User: What is the starting design, and how does it sit on its target, a thioredoxin domain-containing protein from Lactobacillales?

Target: MEKNNENGMLIPQTLEEFASLVETGTHVFYFTADWCGDCVYLKPHLADIVATFPKIDFVEINRDKFIEACESMQIFGIPSLVIVRDGQEVARFVDKNRKTKGEVLSFLHTYL

Starting binder: MSRERQIRRYRLDIRVLLSRVRGGKSPEKYTIRGPDGKPIEISARVKSKKDRRRLIRRLKRLDRALSQ

The predicted pose of the binder on its target:
Amino acid sequence: MEKNNENGMLIPQTLEEFASLVETGTHVFYFTADWCGDCVYLKPHLADIVATFPKIDFVEINRDKFIEACESMQIFGIPSLVIVRDGQEVARFVDKNRKTKGEVLSFLHTYL
Amino acid sequence: MSRERQIRRYRLDIRVLLSRVRGGKSPEKYTIRGPDGKPIEISARVKSKKDRRRLIRRLKRLDRALSQ
Repeated sequence: MEKNNENGMLIPQTLEEFASLVETGTHVFYFTADWCGDCVYLKPHLADIVATFPKIDFVEINRDKFIEACESMQIFGIPSLVIVRDGQEVARFVDKNRKTKGEVLSFLHTYL
Repeated sequence: MSRERQIRRYRLDIRVLLSRVRGGKSPEKYTIRGPDGKPIEISARVKSKKDRRRLIRRLKRLDRALSQ
């Protein structure tokens, strides 16, 4: 049973829902947390980022609510992004550094 | 964690690892949480397209066995 956040990103509620999103279609997984200053810095720009790629389903994974997804993807820093297309990881932007809107758009334009 | 949830978690790790192996993005080693909840290190080293296909088949077989 999927939900959308205020930016139109899918929020999987179960391990199976998350696994299905990894296995089918094209998704950009956005890994975040509630108490993350670097995530707060990027948050005002998420709507614009999502709107830039209207055919892509973005997926929000909150580490504090869904640690299993973060662990399975080996996400060691936030905010981070992973692109998966048709069950194949295409690219990832995973580290502990703050990420700007421009850096995120550059990453997405490179691999989408 | 119940046995059922442990198996679902182990399967998740395998399914995610499959996505990375298929994409050519897997690390040499991949740590997953085994069925008993303890970490298991899986070698995901791939030297050729043939190695990749073999690893994919092994992981698919394991996932299917756990789903039954």

Model: This 68-residue minibinder docks mainly through its first helix. Its Leu12 and Val16 cover a patch formed by target Phe18, Ala19, Ser72 and Met73, while its arginines pair with surrounding glutamates. All structures and binding changes here are computed by a model, not measured.

User: What does D13M/G23K do?

Model: The candidate is far less likely to bind, by the model. Binder Asp13 only grazes target Ser72, and Gly23 grazes target Gln88 and Glu89. Longer side chains may crowd these spots, but no reliable pose emerges.

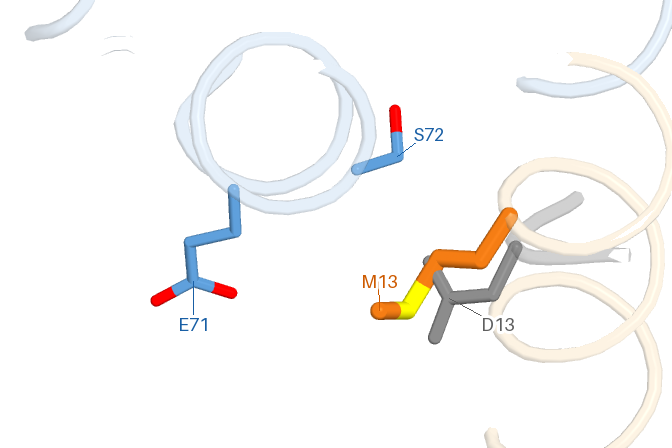
D13M overlaid on the earlier pose near target Glu71 and Ser72, with the old side chain gray, the new orange and target residues blue. These views use one predicted model apiece and draw its polar contacts as dashes; the text follows the consensus of the predictions, so the two can differ.

User: And G23S?

Model: The model rates binding much less likely. Binder Ser23 now rests against target Glu89, but binder Arg20 and Lys25 stop doing so.

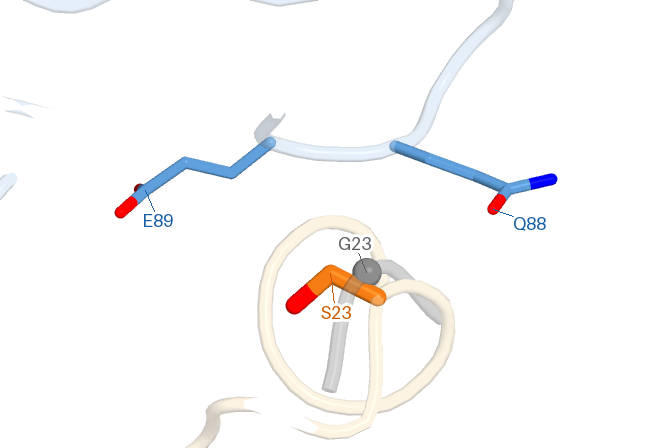
G23S beside target Gln88 and Glu89.

User: What about R9Y/R15M/S19Q?

Model: Predicted chances of binding fall sharply, with no dependable pose. Neutral replacements cannot keep the salt bridges from binder Arg9 to target Glu71 or from Arg15 to target Glu16 and Glu23, a plausible cause.

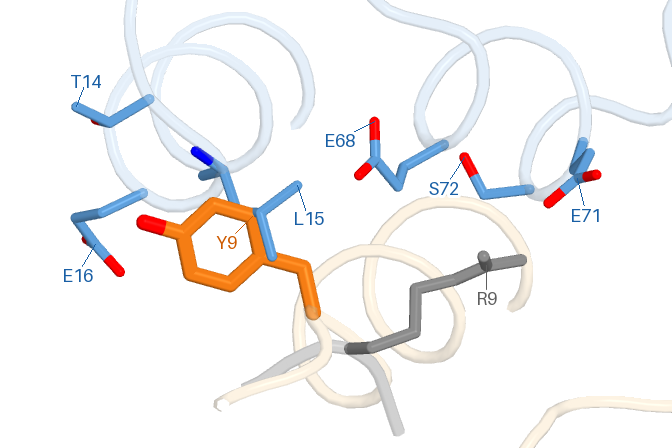
R9Y overlaid on the earlier pose near target Leu15, Glu68 and Glu71.

User: And G23S/S26P?

Model: This is more likely to bind, by the model, and becomes the incumbent. Binder Ser23 meets target Glu89, while Asp13 and Tyr30 gain hydrogen bonds to target Ser72. Since G23S alone fares badly, Pro26 makes the difference here. It has no steady target contact, so it may act by stiffening its loop.

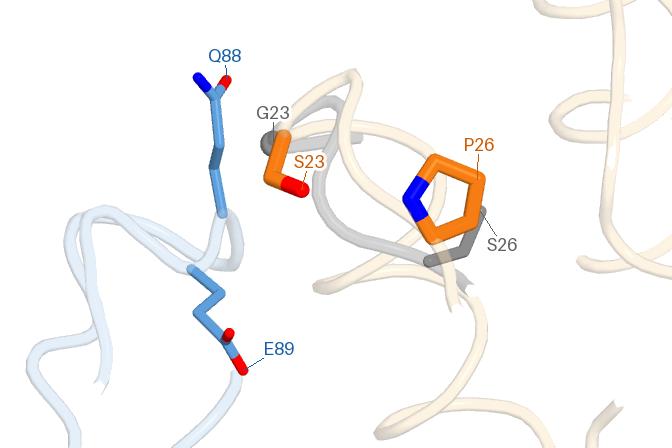
G23S/S26P with target Gln88 and Glu89.

User: How does R58K fare?

Model: Binding is about equally likely, by the model, so the incumbent stays. The swap keeps a positive charge on the binder's second helix, where neither residue steadily touches the target.

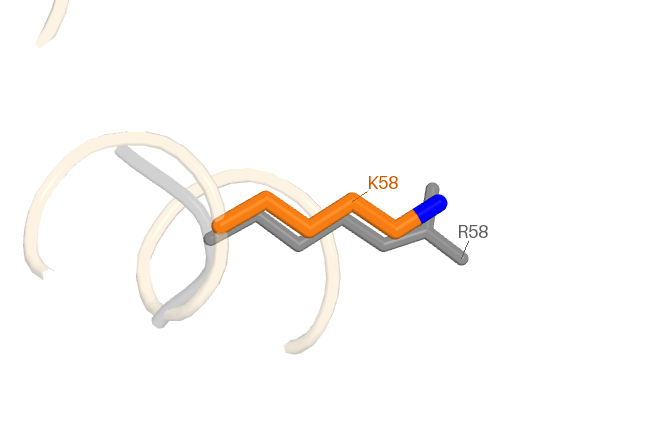
R58K, with no target residue close enough to draw.

User: Does R15Y/S19L/R22H change things?

Model: It makes binding far less likely in the model, which finds no convincing pose. Binder Arg15 gives up its salt bridges, Ser19 grows beside target Gln88, and His22 may miss the target Gly87 backbone that Arg22 reaches.

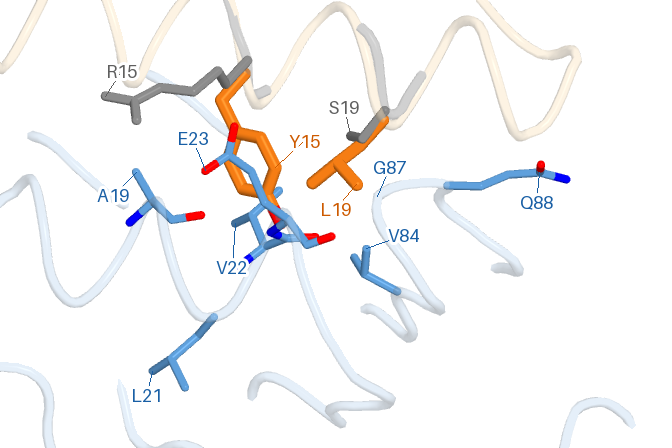
S19L and R15Y overlaid on the earlier pose near target Val22, Glu23 and Gln88.

User: What happens with R8I/D13Q/R20D?

Model: The modelled likelihood of binding drops steeply, and the pose is uncertain. Binder Arg8 is marginal, but Asp13 hydrogen-bonds to target Ser72, and Arg20 engages target Gln74 and Glu89. Aspartate at 20 could repel that glutamate.

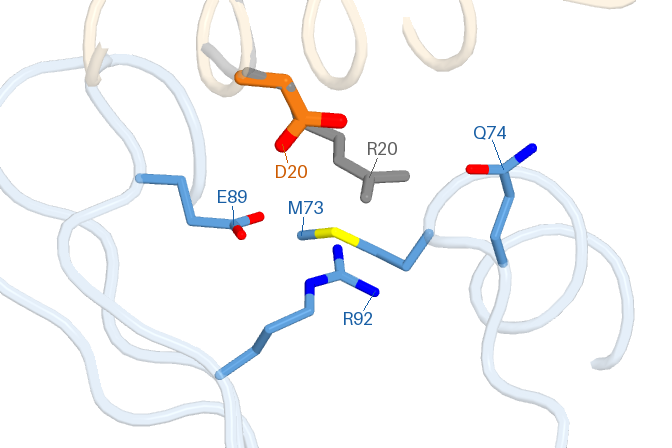
R20D overlaid on the earlier pose near target Gln74, Glu89 and Arg92.

User: And L12V/R15I/R20M?

Model: By the model, it is much less likely to bind and has no settled pose. Valine may underfill binder Leu12's place against target Phe18 and Ala19, and both arginine swaps remove salt bridges.

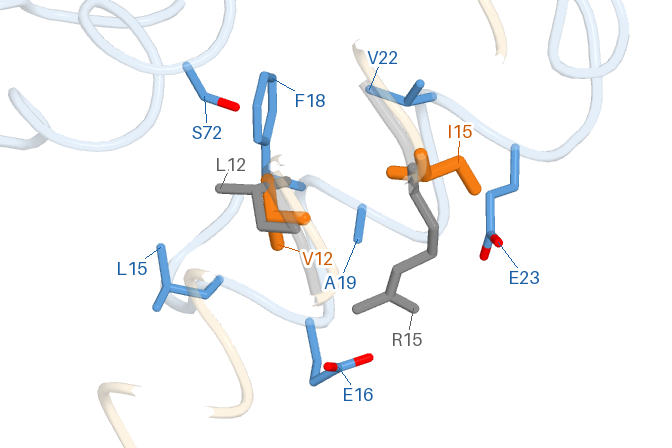
R15I and L12V overlaid on the earlier pose near target Phe18, Ala19 and Glu23.

User: How about R22H/S23F/P27I?

Model: Binding becomes far less likely, and the model cannot place the binder reliably. Its Arg22 bond to target Gly87 is at risk, phenylalanine may crowd target Glu89, and losing Pro27 could loosen the loop.

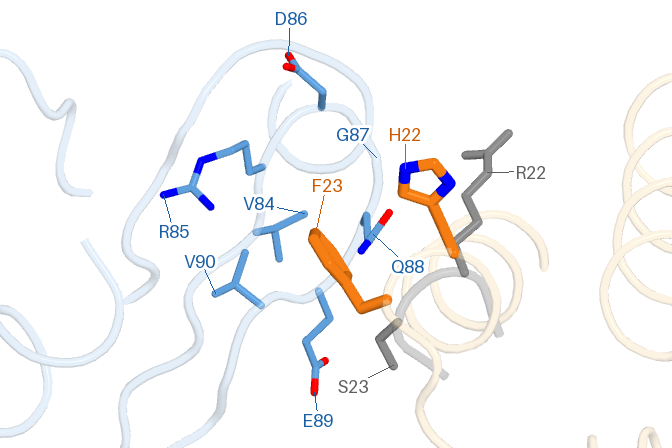
S23F and R22H overlaid on the earlier pose near target Gly87, Gln88 and Glu89.

User: What does S19R do?

Model: It leaves binding much less likely, by the model, with no trustworthy pose. Binder Ser19 lies against target Gln88, close enough for a backbone-to-backbone hydrogen bond with Glu89. Arginine probably cannot fit, however acidic the neighbourhood.

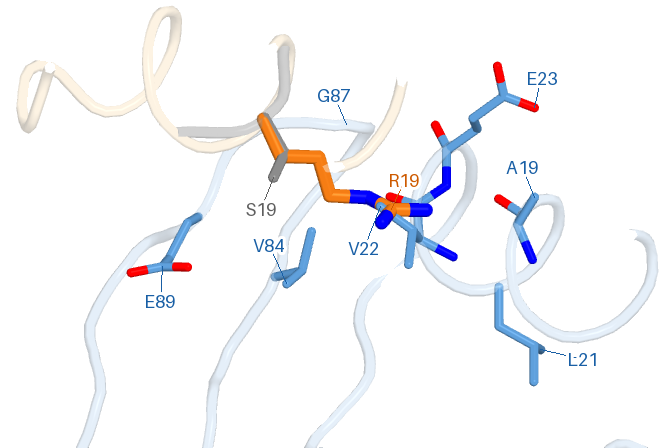
S19R overlaid on the earlier pose near target Val22, Glu23 and Glu89.

User: And S19R/R20M?

Model: This too is far less likely to bind, by the model, and lacks a clear pose. Methionine forfeits binder Arg20's polar links to target Gln74 and Glu89, but S19R alone could explain the drop.

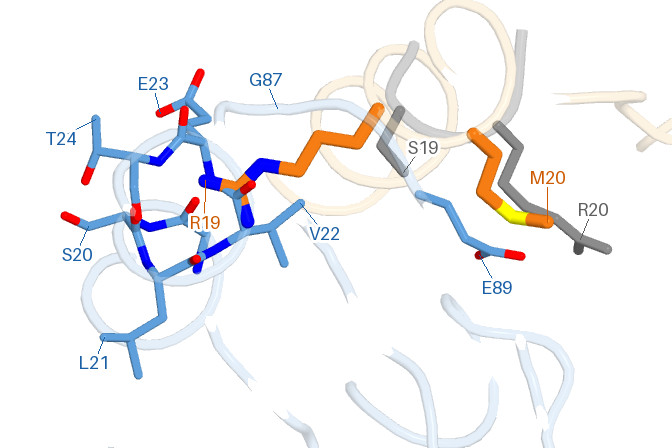
S19R/R20M overlaid on the earlier pose near target Glu23 and Glu89.

User: What about S43A?

Model: The model finds it more likely to bind, making it the incumbent. Position 43, on the binder's second strand, has no steady target contact either way. Binder Arg22 gains a backbone hydrogen bond to target Gln88, but the contacts don't explain how.

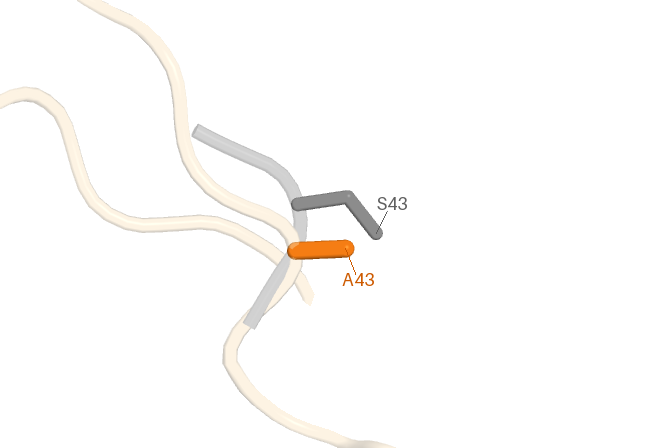
S43A, with no target residue within drawing range.

User: And L18K/V46Q/K50R?

Model: Binding is more likely, by the model, and these swaps join the incumbent. Binder Leu18 only brushes target Gly87, whereas Lys18 forms a salt bridge with target Glu23. Binder Arg8 takes over target Glu16 from Arg15, and Arg9 pairs with target Glu68. Positions 46 and 50 stay off the interface. Better charge matching may help, though no swap is isolated.

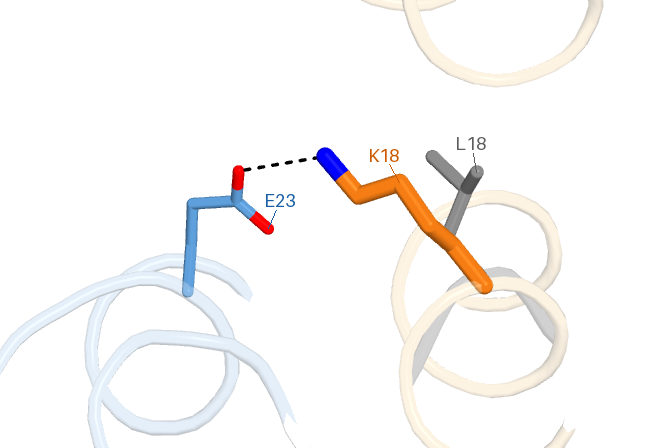
L18K beside target Glu23.

User: How does D13Y do?

Model: The predicted chance of binding plunges, and no firm pose remains. Binder Asp13 hydrogen-bonds to target Ser72, and a bulky ring probably disrupts that close fit.

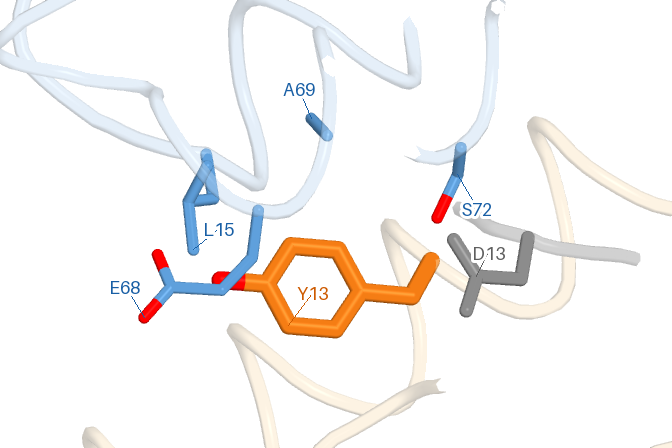
D13Y near target Glu68, Ala69 and Ser72.

User: What of R5A/R15G/V16T?

Model: The model makes it far less likely to bind, without a credible pose. The binder loses Arg5's salt bridge to target Glu68 and Arg15's packing on target Ala19 and Glu23. Threonine also brings a hydroxyl to where Val16 meets nonpolar target Val22 and Met73.

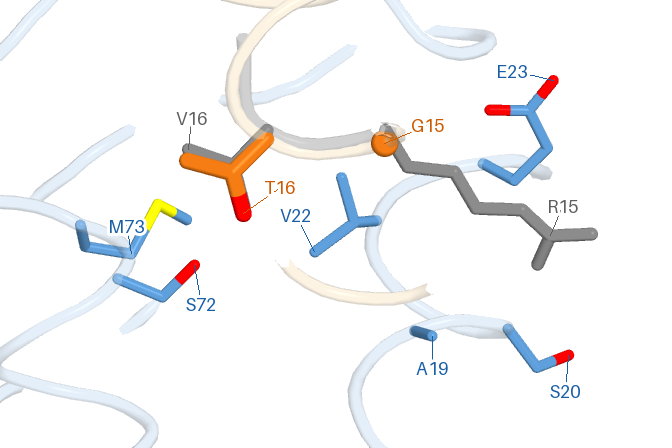
R15G and V16T overlaid on the earlier pose near target Ala19, Val22 and Met73.

User: And R20D by itself?

Model: It is much less likely to bind, by the model, with the pose unresolved. Binder Arg20 hydrogen-bonds to target Gln74, despite sitting near target Arg92. Aspartate might suit that positive neighbour, but is probably too short for Gln74 and unwelcome near Glu89.

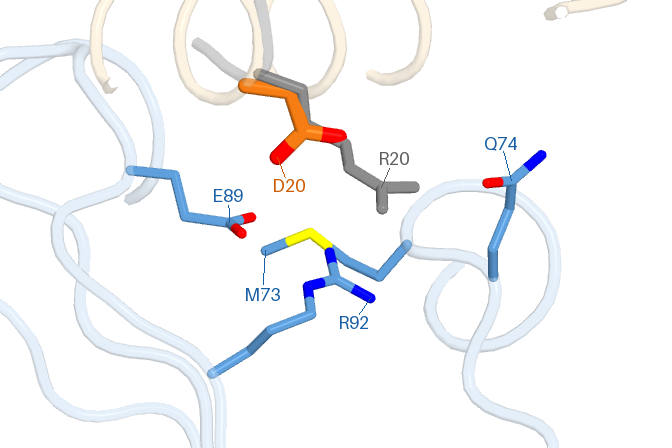
R20D overlaid on the earlier pose near target Gln74, Glu89 and Arg92.

User: What does L12F/K18L give?

Model: A candidate far less likely to bind, by the model. Binder Phe12 keeps leucine's contacts and adds target Leu15, Ala69 and Met73. Yet the salt bridges from binder 18 to target Glu23 and from Arg9 to target Glu71 vanish, and Val16 leaves target Val22. Broader packing need not mean a better fit, though either swap could be responsible.

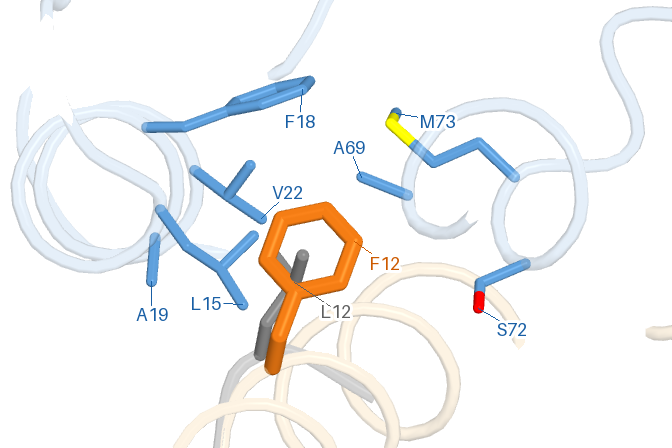
L12F among target Leu15, Phe18, Ala69 and Met73.

User: And R15M/R33M?

Model: Modelled binding is much less likely. Binder Met15 packs against target Ala19, Val22 and Glu23, but lacks arginine's hydrogen bond to the Ala19 backbone. Met33 abandons the salt bridges to target Glu68 and Glu71. Nonpolar contact seems a poor substitute for these links.

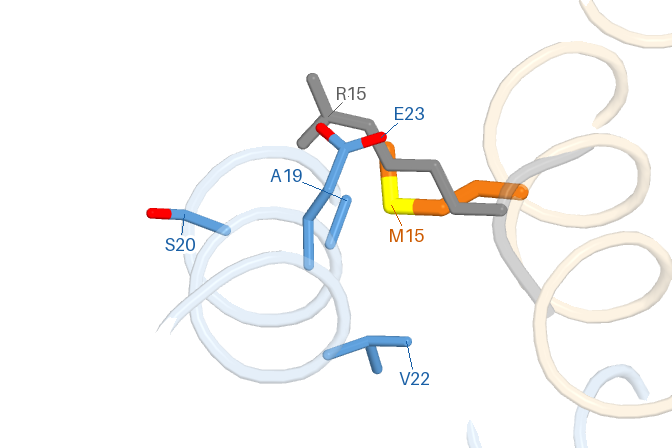
R15M beside target Ala19, Val22 and Glu23.

User: How about R5V/V16N/S19T?

Model: The model again finds binding far less likely, with no reliable pose. Binder Val5 cannot pair with target Glu68, Asn16 puts an amide against nonpolar target Met73, and branched Thr19 may crowd the backbone bond to target Glu89.

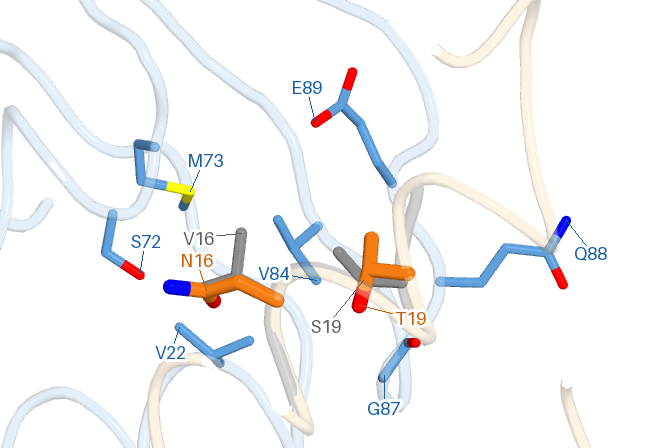
V16N and S19T overlaid on the earlier pose near target Val22, Met73 and Glu89.

User: Which design comes out best?

Model: The incumbent carrying L18K/G23S/S26P/S43A/V46Q/K50R. By the model, it is far more likely to bind than the start, and its interface is confidently predicted.

Final binder: MSRERQIRRYRLDIRVLKSRVRSGKPPEKYTIRGPDGKPIEIAARQKSKRDRRRLIRRLKRLDRALSQ

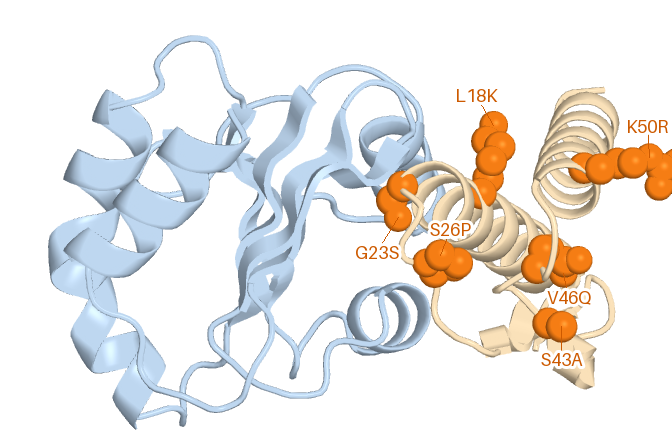
The final complex, target pale blue and binder pale orange, with side chains differing from the start as orange spheres.

User: So what does this target want from a binder?

Model: The predictions favor a compact nonpolar centre ringed by positive charge. Binder Leu12 and Val16 cover target Phe18, Ala19, Val22 and Met73. Around them, binder Arg5, Arg9 and Arg33 meet the target's Glu68 and Glu71 cluster, Arg8 meets Glu16, and Lys18 meets Glu23.

Hydrogen bonds complete the fit: binder Asp13 and Tyr30 to target Ser72, Arg15 to the target Ala19 backbone, Arg20 to target Gln74, and Arg22 to the target's Asp86 to Gln88 stretch. Small Ser19 seems to let the binder's backbone reach target Glu89, and Ser23 is favored with Pro26 but not without it.

The clearest things to avoid are bulk at binder positions 13 and 19 and a negative charge at 20. Stripping interface arginines or altering Leu12 and Val16 also looks unfavorable, though that evidence comes from combined swaps.